# Mutating a Minibinder Against a Winged Helix-Turn-Helix Regulator

The target was a winged helix-turn-helix transcriptional regulator from *Methanobrevibacter*.

Target sequence: MASLQKTLASWNLLEIKDKELLNFLVGREGGKTSILILDLILQKPYNKNQIARQLGLDYNTVNYHIKIMCDHNYVTAERFEKSVFYYPTEKFNKARHEYTILKEYVLNR

Starting binder sequence: MKKEKEEKLYRLQFLASRLRVLKYIYEKNSGTSKSLKRYEKDAREVKKELRKLGEEVDDSVSPKEALKIAKKALKENGFEVDDDD

A model of the two together, with the target as the first chain:
């Protein structure tokens, strides 16, 4: 069972066309944490403090991950008064299919 | 042909994500005139994009209904949408 899953995961990685996303999720130590944060953003509007509280993460950890998501243009912000909320970009939406594949690999390895 | 429609659907998907944020801001944070104006403005952009895709959506459609129509159109074309749970 574990050997088969590794084979399927390796097969999926070889077929990934979005190398930037592959490196972002698999090529970094923090890819799992990025996935947890991204999945919250995809479910409903959150600010960084709410994300940190929901996931039990340090605020600076959340801030770091949000910054690199924005730097990659995967996530953008909506500001209203003192609140900042995050949502996916068109670039990320075009990558959603491969995001799902890579997420399954990262979460199950 | 197919690529042109696909690009319109990606734009609709992005606009729907933003409109969902503005709906949350309006409904959960304040209900202020400013938050309503932004919600209505972005809803008009969603309605325009829906009309480009052939939907019968006039300006009288509420922002909440416009978001619902956008999510339905996206799902019908195989695009991911995040449901409000």
């Amino acid at each position: 069972m574990a050997s088969l899953q590794k084979t399927l995961a390796s097969w999926n990685l070889l077929e990934i066309k979005d190398k930037e996303l592959l490196n972002f999720l698999v090529g970094r130590e923090g890819g799992k944490t990025s996935i947890l944060i991204l999945d919250l953003i995809l479910q409903k509007p959150y600010n960084k403090n709410q994300i940190a509280r929901q996931l039990g993460l340090d605020y600076n950890t959340v801030n770091y991950h949000i910054k690199i998501m924005c730097d990659h243009n995967y996530v953008t912000a909506e500001r209203f008064e003192k609140s900042v909320f995050y949502y996916p970009t068109e670039k990320f939406n075009k990558a959603r299919h491969e995001y799902t594949i890579l997420k399954e690999y990262v979460l199950n390895r | 042909m197919k690529k042109e429609k696909e690009e319109k659907l990606y734009r609709l998907q992005f606009l729907a994500s933003r409109l969902r944020v503005l709906k949350y801001i309006y409904e959960k944070n304040s209900g202020t005139s400013k938050s309503l104006k932004r919600y209505e403005k972005d809803a008009r952009e969603v309605k325009k994009e829906l009309r480009k895709l052939g939907e019968e959506v006039d300006d009288s459609v509420s922002p909440k209904e416009a978001l619902k129509i956008a999510k339905k159109a996206l799902k019908e074309n195989g695009f991911e949408v995040d449901d409000d749970d």

All structures and effects on binding were predicted by computation rather than measured.

## Trial 1: Ser17Ala, Val21Ala, Asp82Phe

Ser17Ala, Val21Ala and Asp82Phe were predicted to weaken binding greatly, leaving the starting design as the current lead. In the binder's first helix, Ser17 had rested against target Tyr87, and Val21 had sat among target Pro45, Glu78, Phe85 and Tyr87. Binder loop residue Asp82 had formed a salt bridge with target Arg96. The mutations shrank two contacting side chains and removed a charge, but the variant could not be placed reliably, and no single change could be blamed.

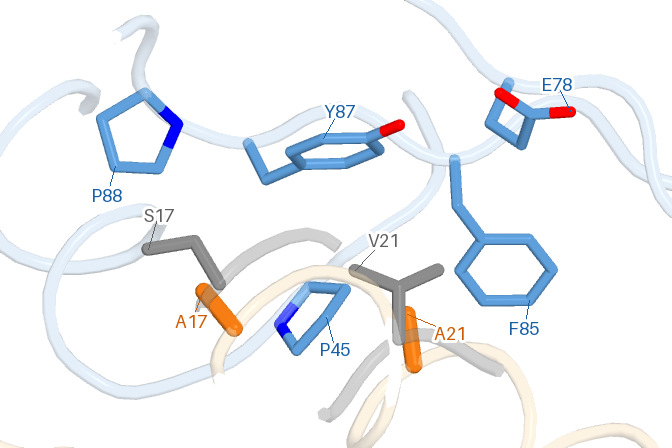
Val21Ala and Ser17Ala, with old side chains in gray, new ones in orange, and target Pro45, Glu78, Phe85 and Tyr87 in blue. Throughout, dashed lines are the polar contacts of just the one model drawn; the text follows the consensus of the predictions, so the two can differ.

## Trial 2: Gln13Leu

Gln13Leu was computed to be strongly unfavorable. The first-helix glutamine had both touched and hydrogen-bonded to target Asn93. Leucine kept the contact, but its hydrocarbon side chain could not form the bond. That loss probably outweighed a new salt bridge between binder Asp84 and target Lys44.

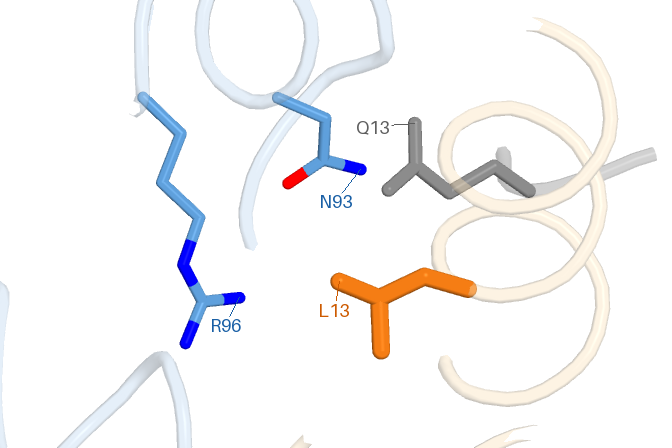
Gln13Leu beside target Asn93 and Arg96.

## Trial 3: Ser30Pro

Ser30Pro was predicted to strengthen binding, and the variant became the current lead. The loop serine had only grazed target Phe80, and proline made no lasting contact, but neighboring binder Asn29 now lay against that ring. Because proline restricts backbone rotation, it may have helped indirectly by shaping the loop.

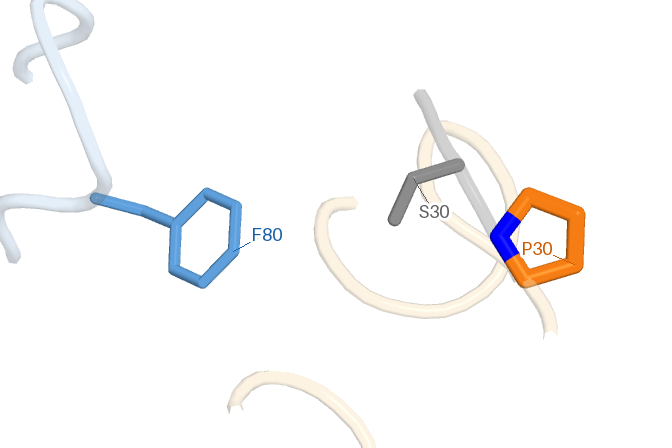
Ser30Pro near target Phe80.

## Trial 4: Arg20Glu, Asn29His, Ser35Ala

With Arg20Glu, Asn29His and Ser35Ala, the modelled interaction became much weaker. First-helix Arg20 had hydrogen-bonded to the backbone of target Gln43 and leaned on target Lys44. Glutamate, which cannot donate that bond, found no stable partner. Binder positions 29 and 35 still met target Phe80. Elsewhere, a salt bridge from binder Arg11 to target Glu90 disappeared, while one from binder Glu80 to target Arg96 formed. Position 20 was a plausible cause, though it was not isolated.

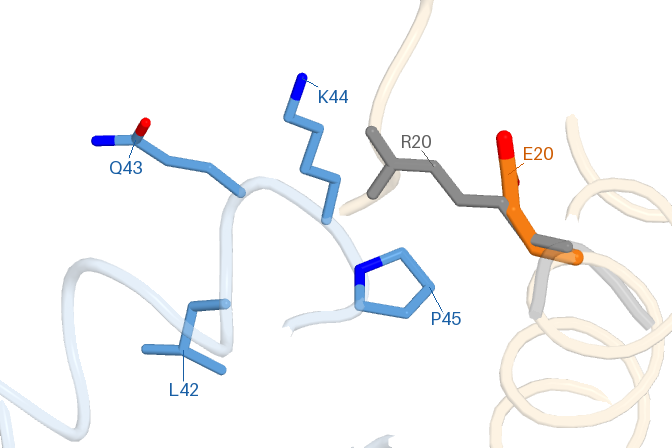
Arg20Glu with target Leu42, Gln43, Lys44 and Pro45.

## Trial 5: Glu7Asp, Tyr10Gln, Arg18Met

Glu7Asp, Tyr10Gln and Arg18Met, all in the first helix, were expected to hurt binding severely. Binder Glu7 had paired with target Lys94 despite the nearby negative charge of target Glu90. Binder Tyr10 had covered target Asn93 and Lys94, and binder Arg18 had lain against target Tyr87. No dependable complex emerged, so the costs of a shorter acid, a missing ring and a lost charge could not be separated.

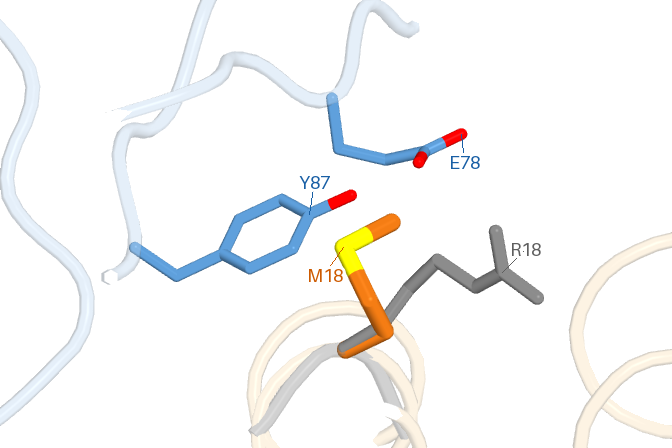
Arg18Met, overlaid on the earlier design's pose, with target Glu78 and Tyr87.

## Trial 6: Arg38Tyr

Arg38Tyr alone was predicted to weaken binding sharply. From the second helix, arginine had made a salt bridge with target Glu78 and a hydrogen bond to the backbone of target Arg79. With tyrosine, the binder's placement became uncertain. A neutral, rigid ring apparently could not replace a flexible side chain offering both positive charge and several hydrogen-bond donors.

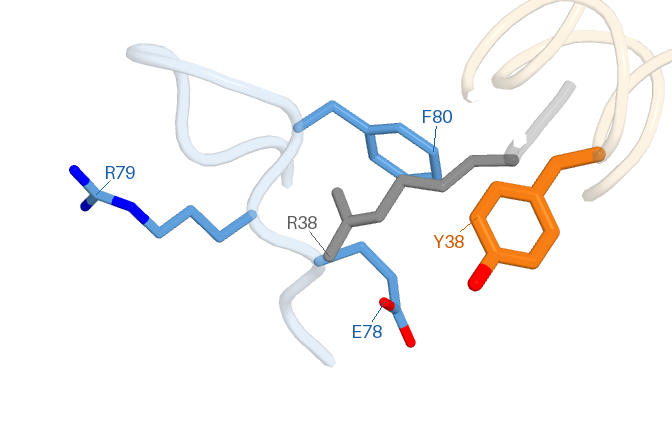
Arg38Tyr beside target Glu78, Arg79 and Phe80.

## Trial 7: Lys28Glu, Asp82Phe

Lys28Glu and Asp82Phe were computed to be favorable, and both entered the current lead. At the end of the first helix, Lys28 had lacked a regular partner, whereas glutamate hydrogen-bonded to target Ser83 and met target Phe85. Binder position 82 remained peripheral, brushing target Leu42 and Gln43 instead of Leu42 and Arg96.

Along the helix, binder Tyr10, Arg18 and Arg20 gained contacts with target Glu90, Glu78 and Pro45, respectively, while binder Phe14 and Ser17 drew back from target Glu90 and Tyr87. The new hydrogen bond may have contributed, but neither mutation was tested alone.

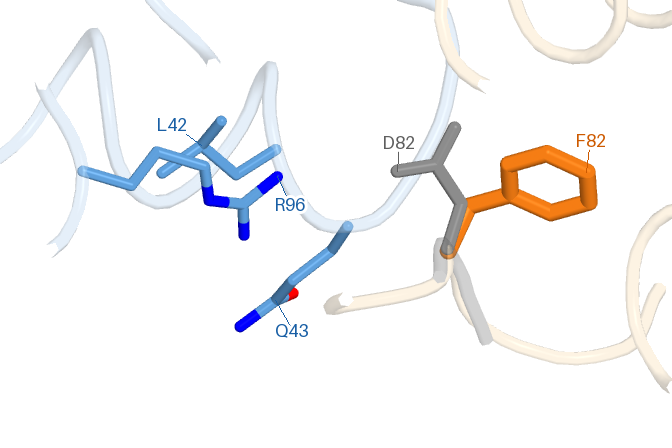
Asp82Phe near target Leu42, Gln43 and Arg96.

## Trial 8: Val21Ala

Val21Ala by itself made the modelled interaction far weaker. Alanine still reached target Pro45 and Tyr87 but lost target Glu78 and Phe85. The binder shifted, bringing its Tyr24 and Ile25 against target Lys44 and Pro45 and breaking the hydrogen bond from its Gln13 to target Asn93. In this sequence background, valine's branched side chain seemed to help hold the helix in position.

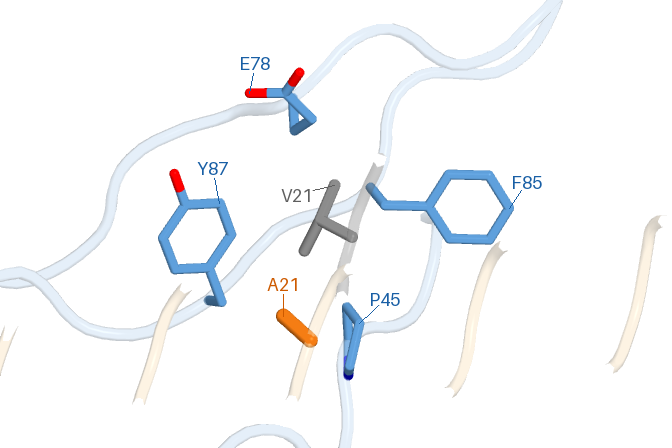
Val21Ala among target Pro45, Glu78, Phe85 and Tyr87.

## Trial 9: Phe14Val, Lys75Arg, Asp83Ser

Phe14Val, Lys75Arg and Asp83Ser were expected to hurt binding badly. First-helix Phe14 had lain across target Tyr87 and Thr89, and binder loop residue Asp83 had shared a backbone hydrogen bond with target Gln43. Third-helix Lys75 had made no persistent contact. The variant's position could not be established. Losing the broad aromatic surface at position 14 was a likely cause, but remained an inference.

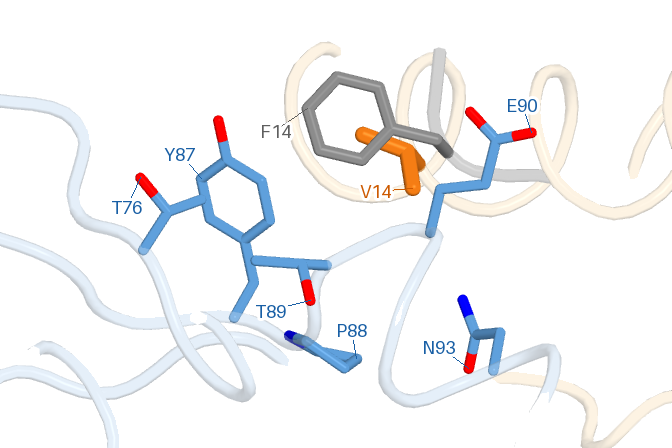
Phe14Val with target Thr76, Tyr87, Thr89 and Glu90.

## Trial 10: Glu7Asp, Val21Phe, Glu80Tyr

The combination of Glu7Asp, Val21Phe and Glu80Tyr was computed to be highly unfavorable, and it yielded no trustworthy bound arrangement. Aspartate may have been too short to keep the salt bridge to target Lys94, and phenylalanine may have crowded valine's site by target Pro45 and Tyr87. Tyrosine also removed the binder loop's negative charge beside target Arg96.

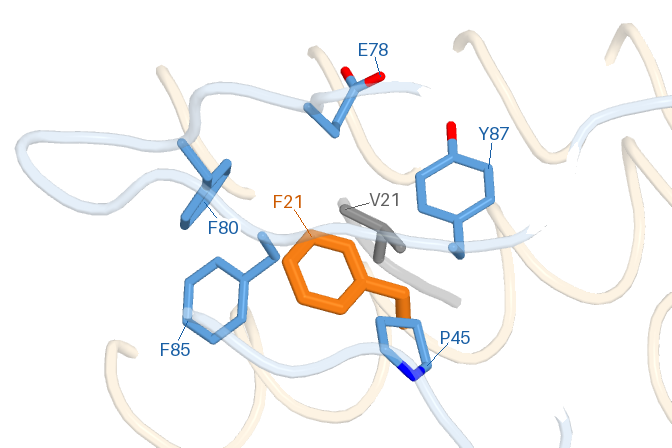
Val21Phe among target Pro45, Glu78, Phe80, Phe85 and Tyr87.

## Trial 11: Arg11Lys, Ser17Ala

Arg11Lys and Ser17Ala were predicted to weaken binding. In the first helix, lysine skimmed target Glu90 as arginine had, and alanine engaged target Tyr87 more fully than serine. These local contacts did not explain the decline. More distant changes may have mattered: although binder Phe14 regained target Glu90, binder Tyr10 lost it, binder Ile25 left target Glu78, and binder Glu28 lost its bond to target Ser83.

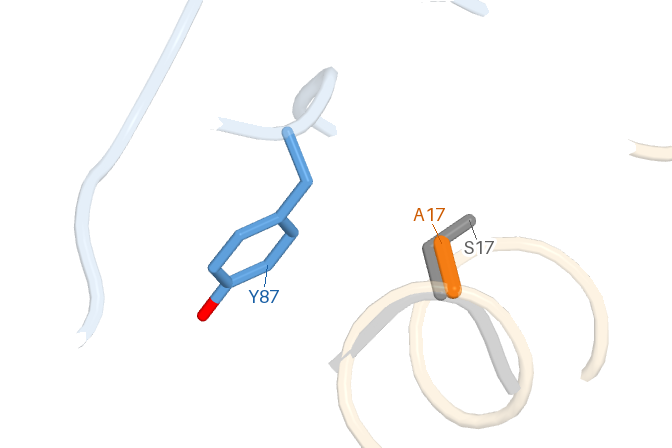
Ser17Ala beside target Tyr87.

## Trial 12: Arg20Gln, Val21Ala, Glu28Ala

With Arg20Gln, Val21Ala and Glu28Ala, the modelled interaction grew stronger, and all three were carried into the current lead. Binder Gln20 kept target Pro45 but gave up Lys44 and the bond to Gln43. Binder Ala21 touched target Pro45, Glu78 and Tyr87, losing Phe85, and binder Ala28 could no longer hydrogen-bond to target Ser83. In exchange, binder Phe14, Ser17 and Tyr24 gained contacts with target Glu90, Tyr87 and Lys44, respectively.

Since Val21Ala alone had been strongly unfavorable in the model, its effect appeared to depend on its neighbors. Shrinking the three side chains together may have let the helix settle more evenly.

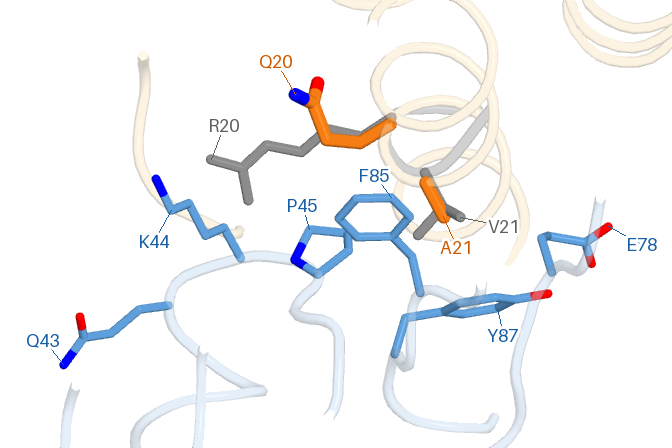
Val21Ala and Arg20Gln with target Gln43, Lys44, Pro45, Glu78, Phe85 and Tyr87.

## Trial 13: Ala21Trp

Ala21Trp was expected to hurt binding greatly. Alanine's methyl group had fitted among target Pro45, Glu78 and Tyr87, whereas the tryptophan variant had no well-defined placement. Its indole was probably too large for the site, consistent with the result for the variant carrying phenylalanine here.

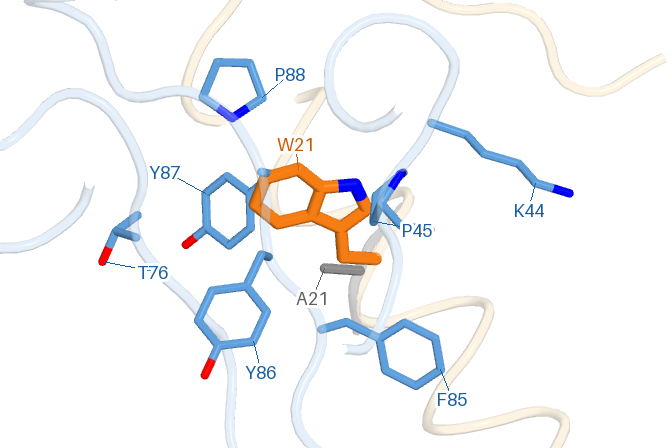
Ala21Trp, overlaid on the earlier design's pose, with target Pro45, Thr76, Phe85 and Tyr87.

## Trial 14: Tyr10Trp, Gln20Glu, Leu22Phe

Tyr10Trp, Gln20Glu and Leu22Phe were together computed to be very unfavorable. The original first-helix residues had contacted target Asn93 and Lys94, target Pro45, and target Glu78, respectively. Extra bulk at positions 10 and 22, or negative charge at 20, could have disturbed that fit, but the predicted complex was too uncertain to show which.

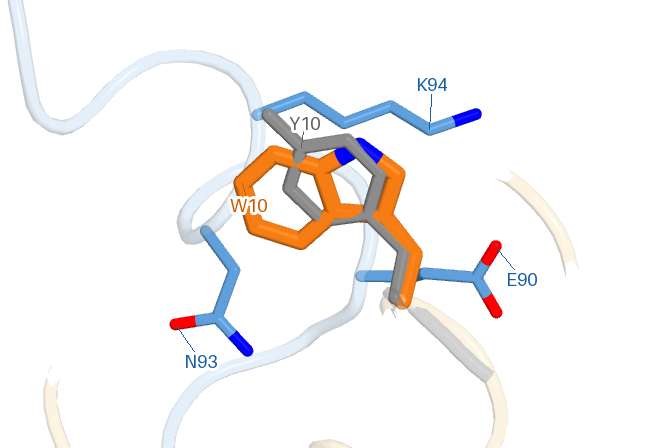
Tyr10Trp, superimposed on the earlier design's pose, with target Glu90, Asn93 and Lys94.

## Trial 15: Tyr10Asp, Leu22Phe, Tyr24Ile

Predicted binding fell steeply with Tyr10Asp, Leu22Phe and Tyr24Ile. The first helix lost one ring that had covered target Asn93 and Lys94 and another that had met target Lys44, Pro45 and Phe85. Phenylalanine again replaced the leucine beside target Glu78. Without a reliable structure, reduced aromatic packing was only one possible explanation.

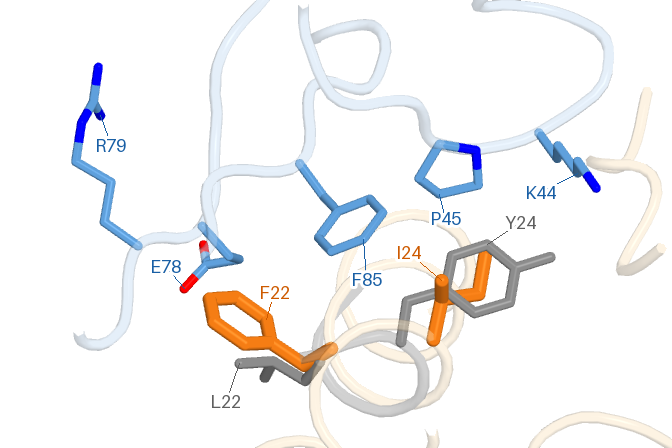
Tyr24Ile and Leu22Phe, overlaid on the earlier design's pose, with target Lys44, Pro45, Glu78, Arg79 and Phe85.

## Trial 16: Tyr24Met, Arg38His

Tyr24Met and Arg38His left the modelled interaction much weaker. Methionine retained target Pro45 and Phe85 but lost Lys44. Histidine, shorter than arginine and mostly neutral, lost both the salt bridge to target Glu78 and the backbone bond to target Arg79. Closer contact of binder Phe82 with target Leu42, Gln43 and Lys44 did not compensate. The parallel with Arg38Tyr suggested a cost at position 38, although methionine may have added to it.

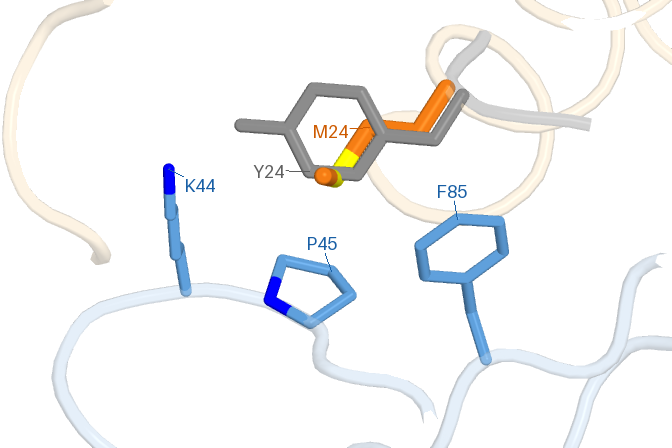
Tyr24Met beside target Lys44, Pro45 and Phe85.

## Trial 17: Arg18Lys, Phe82Trp

Arg18Lys and Phe82Trp were expected to hurt binding. Lysine preserved the positive charge and the contacts with target Glu78 and Tyr87. Tryptophan pressed against target Gln43 and Lys44, which phenylalanine had only brushed, but binder Asp83 lost its backbone bond to target Gln43, and binder Glu80 left target Arg96. Target Phe80 also traded binder Thr32 for binder Arg38. The larger ring may have displaced its loop, though a cost from lysine could not be excluded.

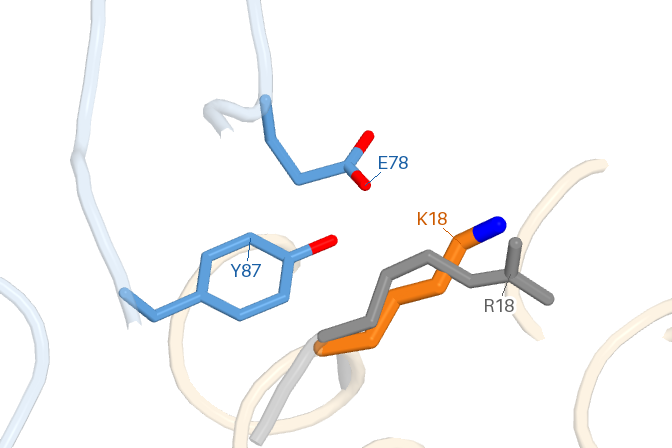
Arg18Lys with target Glu78 and Tyr87.

## Trial 18: Arg18Leu

Arg18Leu was predicted to weaken binding drastically, and the variant found no convincing orientation on the target. Arginine had extended along target Glu78 and Tyr87. A long, positive side chain probably suited this pairing of an acid and an aromatic ring better than a shorter, branched hydrocarbon.

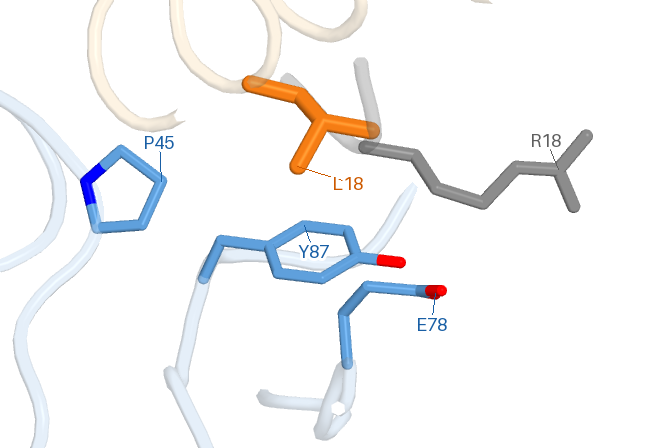
Arg18Leu, superimposed on the earlier design's pose, with target Pro45, Glu78 and Tyr87.

## The final design

The best design was the lead from trial 12, differing from the start by Arg20Gln, Val21Ala, Lys28Ala, Ser30Pro and Asp82Phe. It was predicted to bind far more strongly than the starting design, and its interface was modelled with confidence.

Final binder sequence: MKKEKEEKLYRLQFLASRLQALKYIYEANPGTSKSLKRYEKDAREVKKELRKLGEEVDDSVSPKEALKIAKKALKENGFEVFDDD

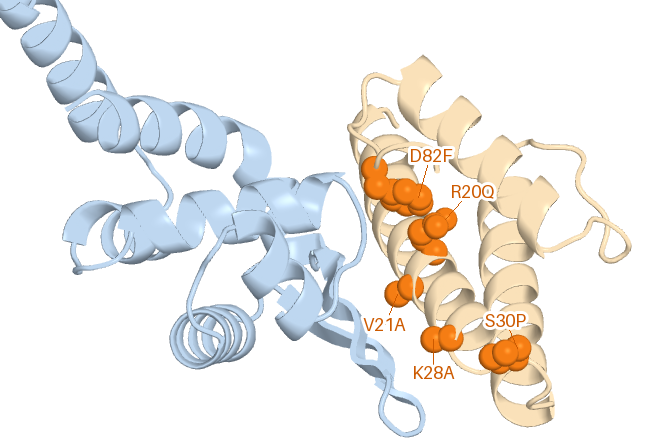
The whole final complex, with the target in pale blue, the binder in pale orange, and side chains that differ from the start as orange spheres.

## What the target wants from a binder

The predictions favored a first helix lying across target Pro45, Phe85 and Tyr87, secured by polar side chains. Single mutations gave the clearest support to three of these in the binder: Gln13 for its hydrogen bond to target Asn93, Arg18 against target Glu78 and Tyr87, and second-helix Arg38 for target Glu78 and the Arg79 backbone. Leucine at 13 or 18 and tyrosine at 38 were strongly disfavored.

Combined mutations gave less direct support to aromatic rings at binder positions 10, 14 and 24, leucine at 22, and glutamate at 7 opposite target Lys94. Proline was favored at binder position 30, in the loop beside target Phe80.

Binder position 21 called for a small nonpolar side chain, with alanine favored only alongside Gln20 and Ala28. The predictions argued against large rings at 21 and, less certainly, against glutamate at 20 and tryptophan at 82.